# Fitting a helical minibinder around a tryptophan

A tryptophan, with its broad, flat indole ring, was the most distinctive residue of the site on our target, a DUF2867 domain-containing protein from Alphaproteobacteria. Facing it was a minibinder of 63 residues. Every structure described here was modelled and every binding outcome predicted from those models, with nothing measured.

The target: MRPMLVEVAPDVRHLLHDADFADAFAFVVDDPTLDAITAAERAIANPPSWVSSLMALRDLIVTPLGLRTRFDPALTQTVRVGAFPVLSKSPERVVLGFDDKHLDFRVAIDVAAVDEQRRRATVTTLVRTHNWLGRTYLTLIMPFHQRVVPGMMMQIERKVA

The starting binder: MSKKEQAIALFRWLAANAKNEKIKATIYDLIRILEENDSLSEDEIEWILEVAKDAVKMYEALN

A model of the two together, with the target as the first chain:
Amino acid sequence: MRPMLVEVAPDVRHLLHDADFADAFAFVVDDPTLDAITAAERAIANPPSWVSSLMALRDLIVTPLGLRTRFDPALTQTVRVGAFPVLSKSPERVVLGFDDKHLDFRVAIDVAAVDEQRRRATVTTLVRTHNWLGRTYLTLIMPFHQRVVPGMMMQIERKVA
Amino acid sequence: MSKKEQAIALFRWLAANAKNEKIKATIYDLIRILEENDSLSEDEIEWILEVAKDAVKMYEALN
């Protein structure tokens, strides 16, 4: 099953007031023990090589615009284990994010039971820009974001050996 | 032309037009992944193709 674009839930929207951008991807995984903490770690820790390469390409493309603070090593490090600032953490929801002078950023990973065997994972991204540099950065990374997120979410699903 | 072949063609165009050696090398890594990774799903190939299409548009706008 592939992650699909879904409506952003109203309660999640409150994680960042007046966000300029919001989207969410969701899919159902056959893992009755999955929680949001495990989902976040799986998505972030071991990105597919094509995801890593696309993120590197994204970073290189925007560098000439002088938007380097928007490509903080922490954003580049989303394809690596453990550098994301965790704002809150529970079995039902992990919220990652940071604020800077150009934009504020939140990612919420929600996991809820569908039935006894399956869980729905939802990754919601919220961004609030503060100036034209933040808006330009958001515009340039959007094509990458829309494909990288579902690619990282595929790592949440357990692989059959 | 398959989606994989289309993505490779667009990345080859990007590499031919890139002046930055790191960008060129990263694009060649993507081409190699597409050519050599037989376990990419149709969804993954489609996501990569769509990024390639948008990257061509973006690169032309920036250069």

That tryptophan, Trp50, lay on a helical stretch of the target that continued through Leu54, Leu57 and Leu60. Another stretch supplied Phe144 and Arg147, and a loop added Arg2. The binder laid its second helix along the leucines, while its third reached across Trp50, Phe144 and Arg147. This design was our first lead, and each variant was made from the current lead and compared with it.

## 1. Asn37Asp/Val51Met

The binder's Asn37 sat in a loop without lasting target contact, while Val51, on helix 3, nestled against the target's Leu54, Phe144 and Arg147. The variant ranked far lower and could not be placed reliably on the target. Methionine may have been too long for the valine's space, although the paired mutations left the cause open.

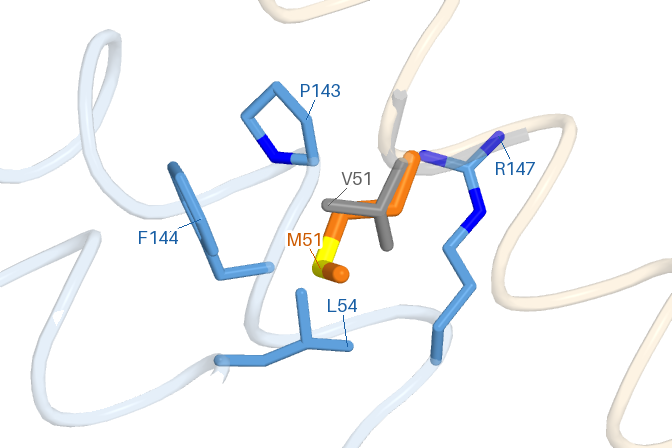
Val51Met overlaid on the earlier pose, with the old side chain gray, the new one orange, and target Leu54, Pro143, Phe144 and Arg147 blue. Dashes in these pictures mark polar contacts in a single prediction; a bond that most other predictions lack is treated as absent in the text.

## 2. Thr26Phe/Trp47Tyr

On binder helix 2, Thr26 rested against the target's Ala56 and Leu57. On helix 3, Trp47 spread across target Arg2, Trp50, Arg147, Pro150, Gly151 and Met154. The calculation disfavored the pair and left the binding geometry uncertain. Tyrosine perhaps covered too little of that wide surface, or phenylalanine crowded the target helix.

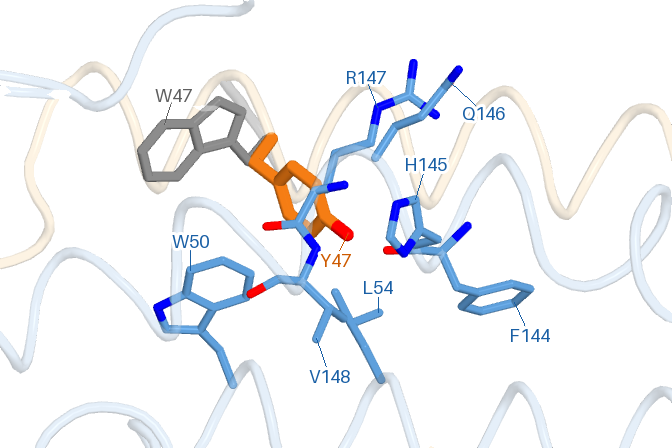
Trp47Tyr superimposed on the earlier pose, near target residues including Trp50, Phe144 and Arg147.

## 3. Glu50Asp

Glu50, on the binder's third helix, only grazed the target's Arg147. Shortening it by one carbon was predicted to diminish binding sharply, and no dependable complex emerged. Aspartate kept the charge but may have lacked the reach, though so light a contact hardly explained so large a loss.

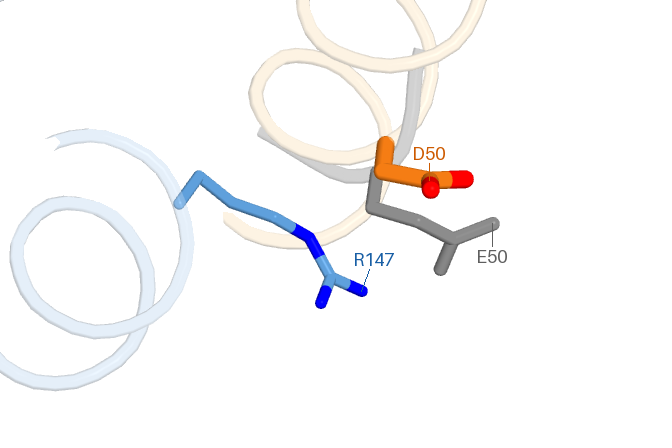
Glu50Asp beside target Arg147.

## 4. Lys4Arg

Over on binder helix 1, Lys4 had no regular contact with the target. With arginine there, the design ranked higher and became the current lead. The new side chain also stayed clear of the target, so the contacts did not explain the gain.

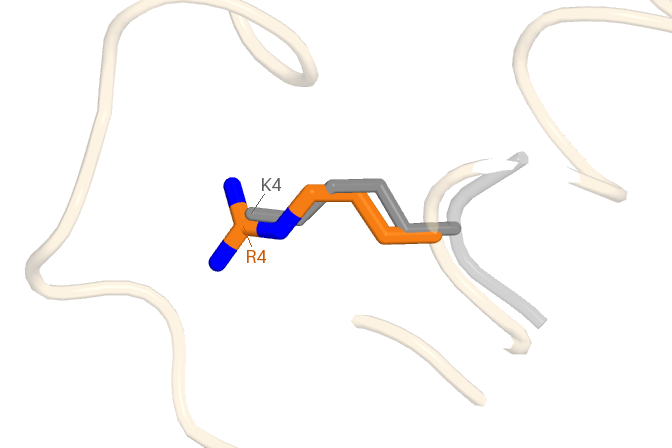
Lys4Arg, with no target residue near enough to draw.

## 5. Ala9Ser/Val51Met

Ala9 lay off the interface on binder helix 1, and Val51 met the target's Leu54, Phe144 and Arg147. The modelled interaction got much weaker, with no convincing arrangement of the two chains. Both variants containing Met51 had now fallen far, which cast suspicion on the methionine, although neither tested it alone.

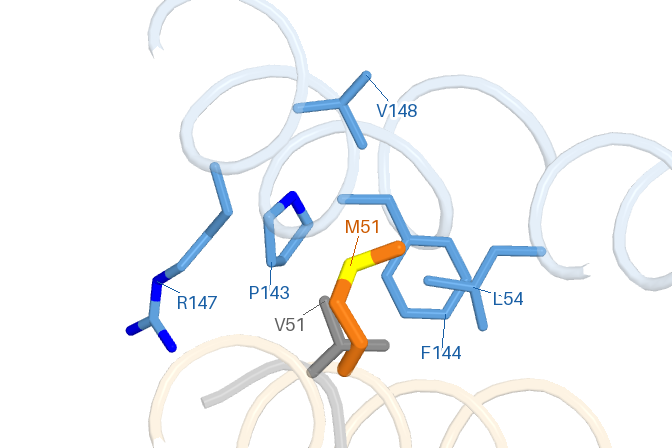
Val51Met among target Leu54, Pro143, Phe144, Arg147 and Val148.

## 6. Leu62Ala

Near the end of binder helix 3, Leu62 made no sustained contact with the target. Trimming it to alanine was strongly disfavored by the calculation, and the binder's placement became uncertain. No lost target contact accounted for this. The leucine may instead have helped hold the binder's own helices together.

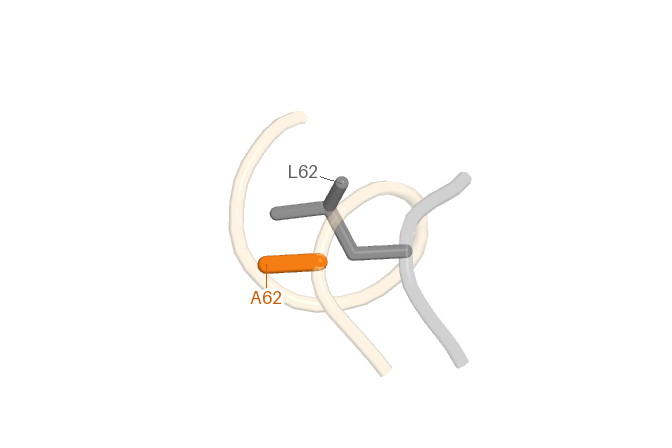
Leu62Ala overlaid on the earlier pose, with no target residue in drawing range.

## 7. Ile48Thr

Ile48, on binder helix 3, leaned against the target's Trp50. The threonine variant ranked far below the current lead and gave no trustworthy complex. Threonine branches like isoleucine but is smaller and carries a hydroxyl, so it probably offered the indole ring a poorer hydrophobic surface.

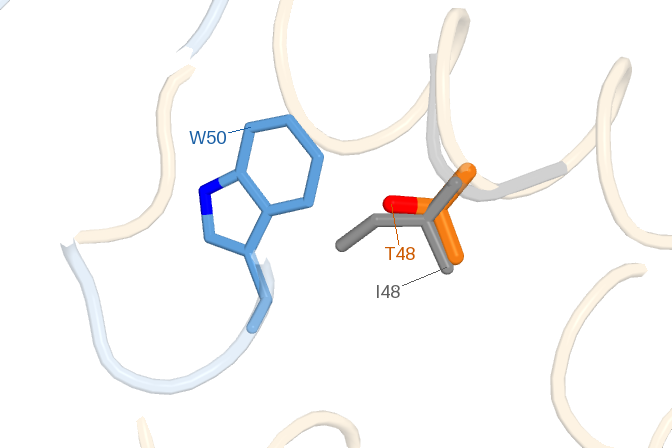
Ile48Thr set on the earlier pose, next to target Trp50.

## 8. Leu30Ile

From helix 2, the binder's Leu30 pressed against target Ser53 and Leu54. Swapping it for its isomer was predicted to diminish binding greatly, and the new contacts could not be read reliably. Size and hydrophobicity had hardly changed, which pointed to shape: isoleucine branches closer to the backbone, where it may have fitted badly.

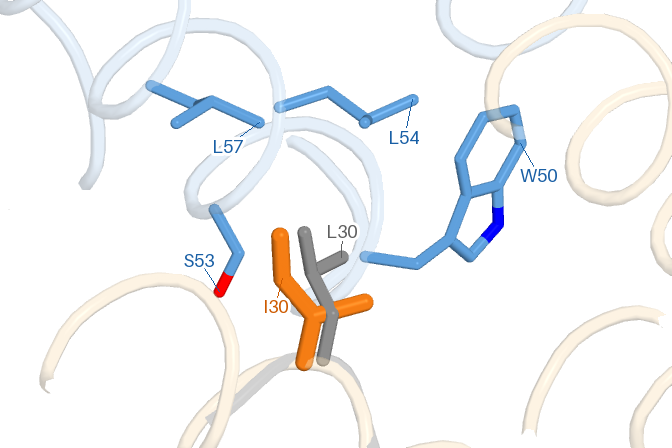
Leu30Ile on the earlier pose, with target Trp50, Ser53, Leu54 and Leu57.

## 9. Asp43Gln

Asp43, early in binder helix 3, lay against the target's Arg2 and formed a salt bridge with it. The modelled interaction got stronger with glutamine, and Gln43 joined Arg4 in the current lead. The new residue stayed against Arg2 and made a hydrogen bond to it, while a salt bridge between binder Glu50 and target Arg147 disappeared. A neutral partner apparently sufficed for Arg2, but these contacts gave no clear reason for the gain.

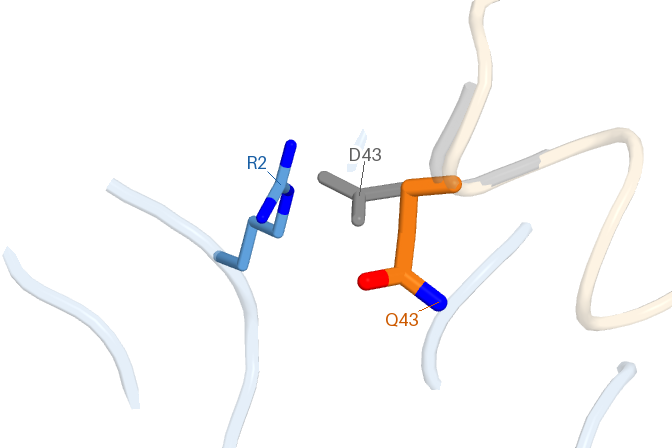
Asp43Gln facing target Arg2.

## 10. Ile27Trp

The binder's Ile27, on helix 2, touched the target's Leu57. Tryptophan at this position ranked far lower, leaving no well-defined binding mode. A likely reason was bulk, since a rigid double ring is hard to accommodate where two helices already lie close together.

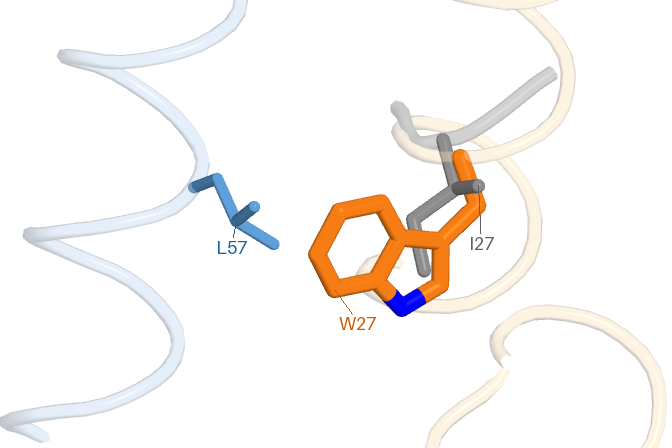
Ile27Trp alongside target Leu57.

## 11. Asp29Lys/Leu40Phe

Asp29 of binder helix 2 just brushed target Ser53, and the binder's loop residue Leu40 rested on target Trp50. The calculation heavily disfavored this combination and did not settle on a credible complex. Either the charge reversal or the larger ring beside Trp50 could have been responsible.

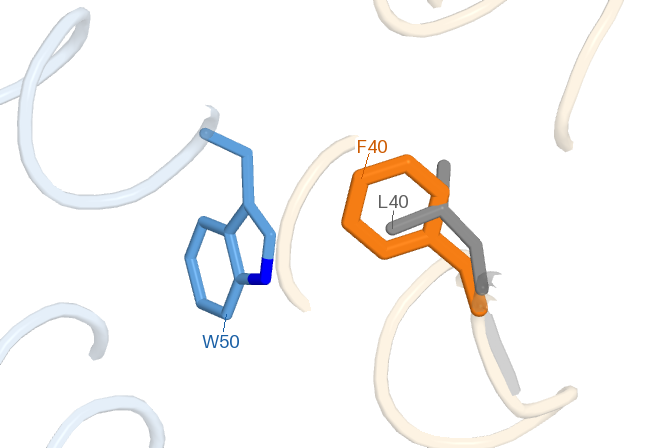
Leu40Phe superimposed on the earlier pose, beside target Trp50.

## 12. Asn37Asp/Ala55Val

In the current lead, loop residue Asn37 lightly touched the target's Ser49, and Ala55 on helix 3 had no consistent target contact. Together the mutations were predicted to boost binding substantially, and both were carried forward with Arg4 and Gln43.

Asp37 still only skimmed Ser49, but Val55 now reached the target's Phe144. Its extra methyl groups plausibly filled a gap beside the aromatic ring, although neither mutation was tested alone. Asp37 was at least tolerated here, adding to the suspicion of Met51 in the first variant.

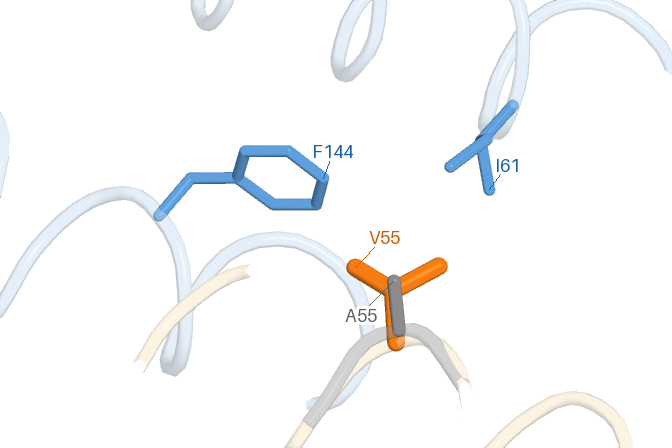
Ala55Val near target Ile61 and Phe144.

## 13. Thr26Leu/Glu50Tyr

The binder's Thr26 lay against target Ala56 and Leu57, while its Glu50 was at the fringe of target Arg147. This variant ranked far lower, and its position on the target was unresolved. Both larger residues tried at binder position 26 had now accompanied losses, as had both replacements of Glu50. Crowding or the loss of a well-placed charge could each have contributed.

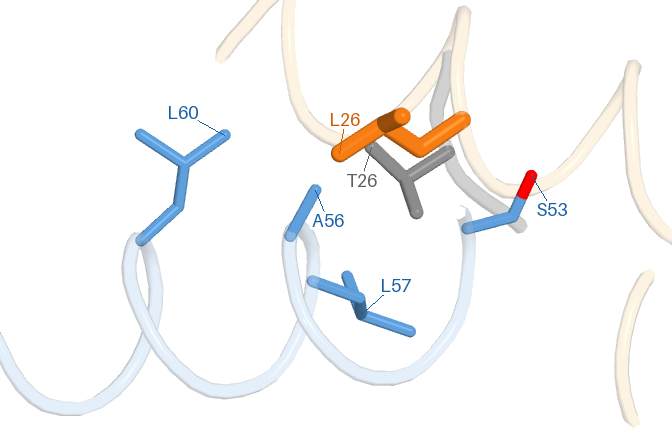
Thr26Leu with target Ser53, Ala56, Leu57 and Leu60.

## 14. Gln43Asp

This mutation restored the binder's original aspartate where Gln43 had touched and hydrogen-bonded to the target's Arg2. The ranking was essentially unchanged, and the current lead kept glutamine. Aspartate formed the salt bridge again, suggesting that either kind of polar contact could serve and that glutamine's earlier advantage depended on the surrounding sequence.

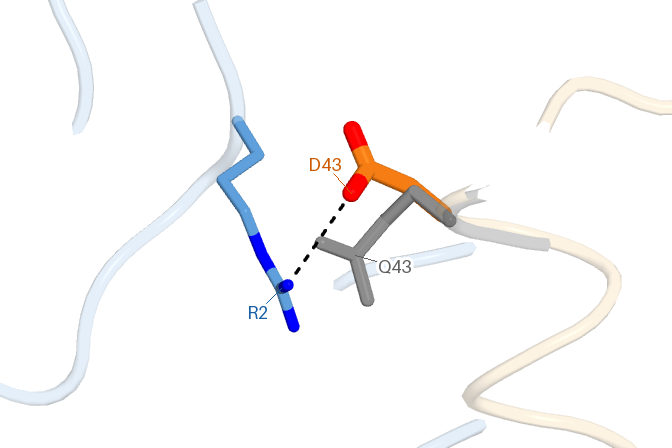
Gln43Asp next to target Arg2.

## 15. Leu30Gln/Leu40Phe

Two binder leucines changed here: Leu30, which met target Ser53 and Leu54, and Leu40, which met target Trp50. The modelled interaction became far weaker. The binder shifted, with Gln30 lying against Trp50 and Leu54 and hydrogen-bonding to Ser53, while Phe40 remained on Trp50. The new hydrogen bond may not have repaid the cost of burying a polar amide, and the phenylalanine may have added strain.

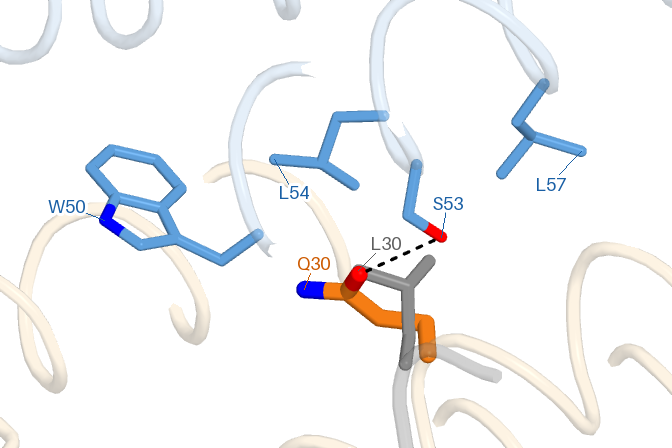
Leu30Gln amid target Trp50, Ser53, Leu54 and Leu57.

## 16. Leu40Val/Gln43Glu

The binder's Leu40 bordered target Trp50, and its Gln43 hydrogen-bonded to target Arg2. Changing both was predicted to diminish binding. Val40 still touched Trp50, Glu43 made a salt bridge with Arg2, and binder Asp37 gained a hydrogen bond to target Ser49. Since an acid at position 43 had recently been tolerated, the shorter valine was the likelier cause, perhaps because it covered the tryptophan less well.

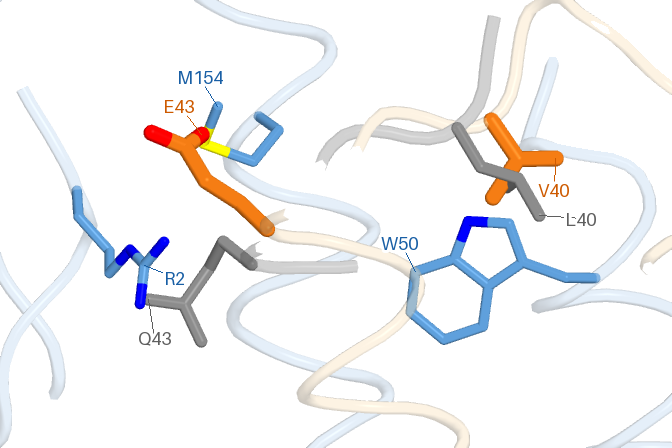
Leu40Val/Gln43Glu with target Arg2, Trp50 and Met154.

## 17. Phe11Ile

Phe11, on binder helix 1, made only glancing contact with the target's Leu54. The calculation strongly disfavored isoleucine, which brushed target Leu57 instead. Other contacts rearranged too: binder Leu14, Ile23 and Ile27 picked up target Leu60, Asp59 and Ala56, respectively, while binder Lys22 lost Leu60 and binder Thr26 lost Leu57. Such scattered changes suggested that the phenylalanine had supported helix 2 from within the binder.

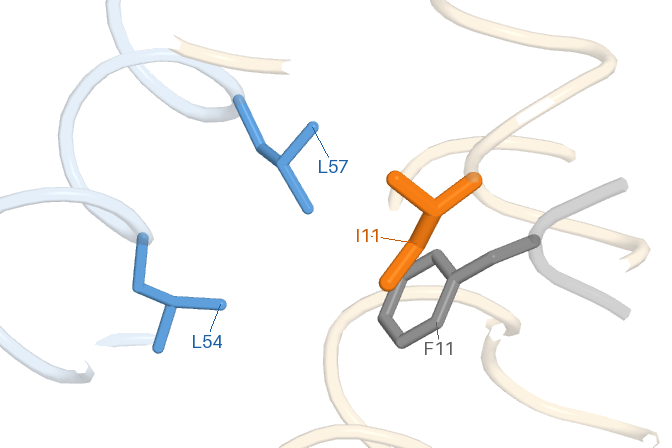
Phe11Ile near target Leu54 and Leu57.

## 18. Leu30Asn/Ile48Thr

Binder Leu30 sat against target Ser53 and Leu54, and binder Ile48 against target Trp50. With polar residues at both positions, the variant ranked far lower and yielded no reliable complex. The threonine had already been strongly disfavored alone in an earlier lead, and asparagine probably removed more hydrophobic surface, though its share could not be separated.

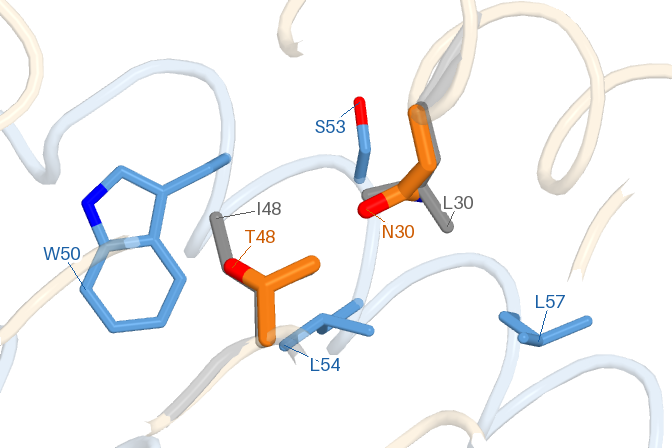
Leu30Asn/Ile48Thr overlaid on the earlier pose, with target Trp50, Ser53, Leu54 and Leu57.

## The design and its target

The best design overall was variant 12, carrying Lys4Arg/Asn37Asp/Asp43Gln/Ala55Val. It ranked far higher than the start, and its interface was predicted with confidence.

Its sequence: MSKREQAIALFRWLAANAKNEKIKATIYDLIRILEEDDSLSEQEIEWILEVAKDVVKMYEALN

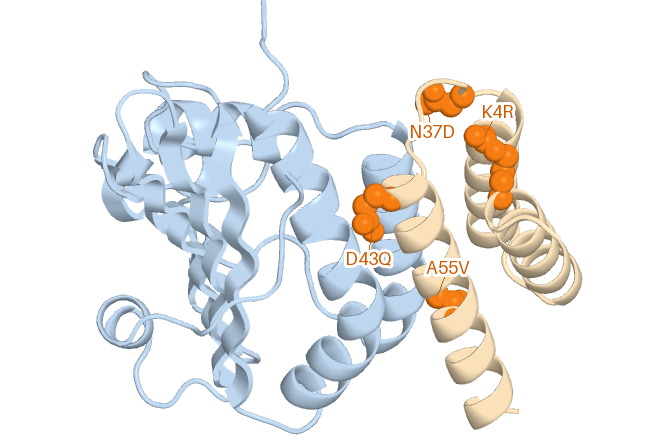
The whole final complex, with the target pale blue, the binder pale orange and the side chains of Lys4Arg/Asn37Asp/Asp43Gln/Ala55Val as orange spheres.

So what did this target want? Above all, the predictions favored closely fitted hydrophobic side chains. Around the target's Trp50, that meant binder Ile33, Leu40, Ile48 and the broad ring of Trp47, with a hydrogen bond from Glu44. Along the target's leucine-rich helix, it meant binder Ile23, a compact Thr26, Ile27 and specifically leucine at position 30. Against target Phe144, the favored design used small valines at 51 and 55, with its Met58 on target Leu140 nearby.

At the polar edges, the best design paired binder Asp54 with target Arg147 and kept Glu50 close by, while glutamine or aspartate at binder position 43 served target Arg2 about equally. It also carried Asp37 in the loop. Away from the main contacts, the predictions favored Arg4, Phe11 and Leu62 in the binder.

They disfavored variants with more bulk at binder positions 26, 27 or 51, polar residues at 30 or 48, a smaller ring at 47, or phenylalanine or valine at 40, though much of that evidence came from paired mutations. Even Leu30Ile and Glu50Asp brought large predicted losses, so the calculations favored matching each side chain's length and branching as carefully as its chemistry.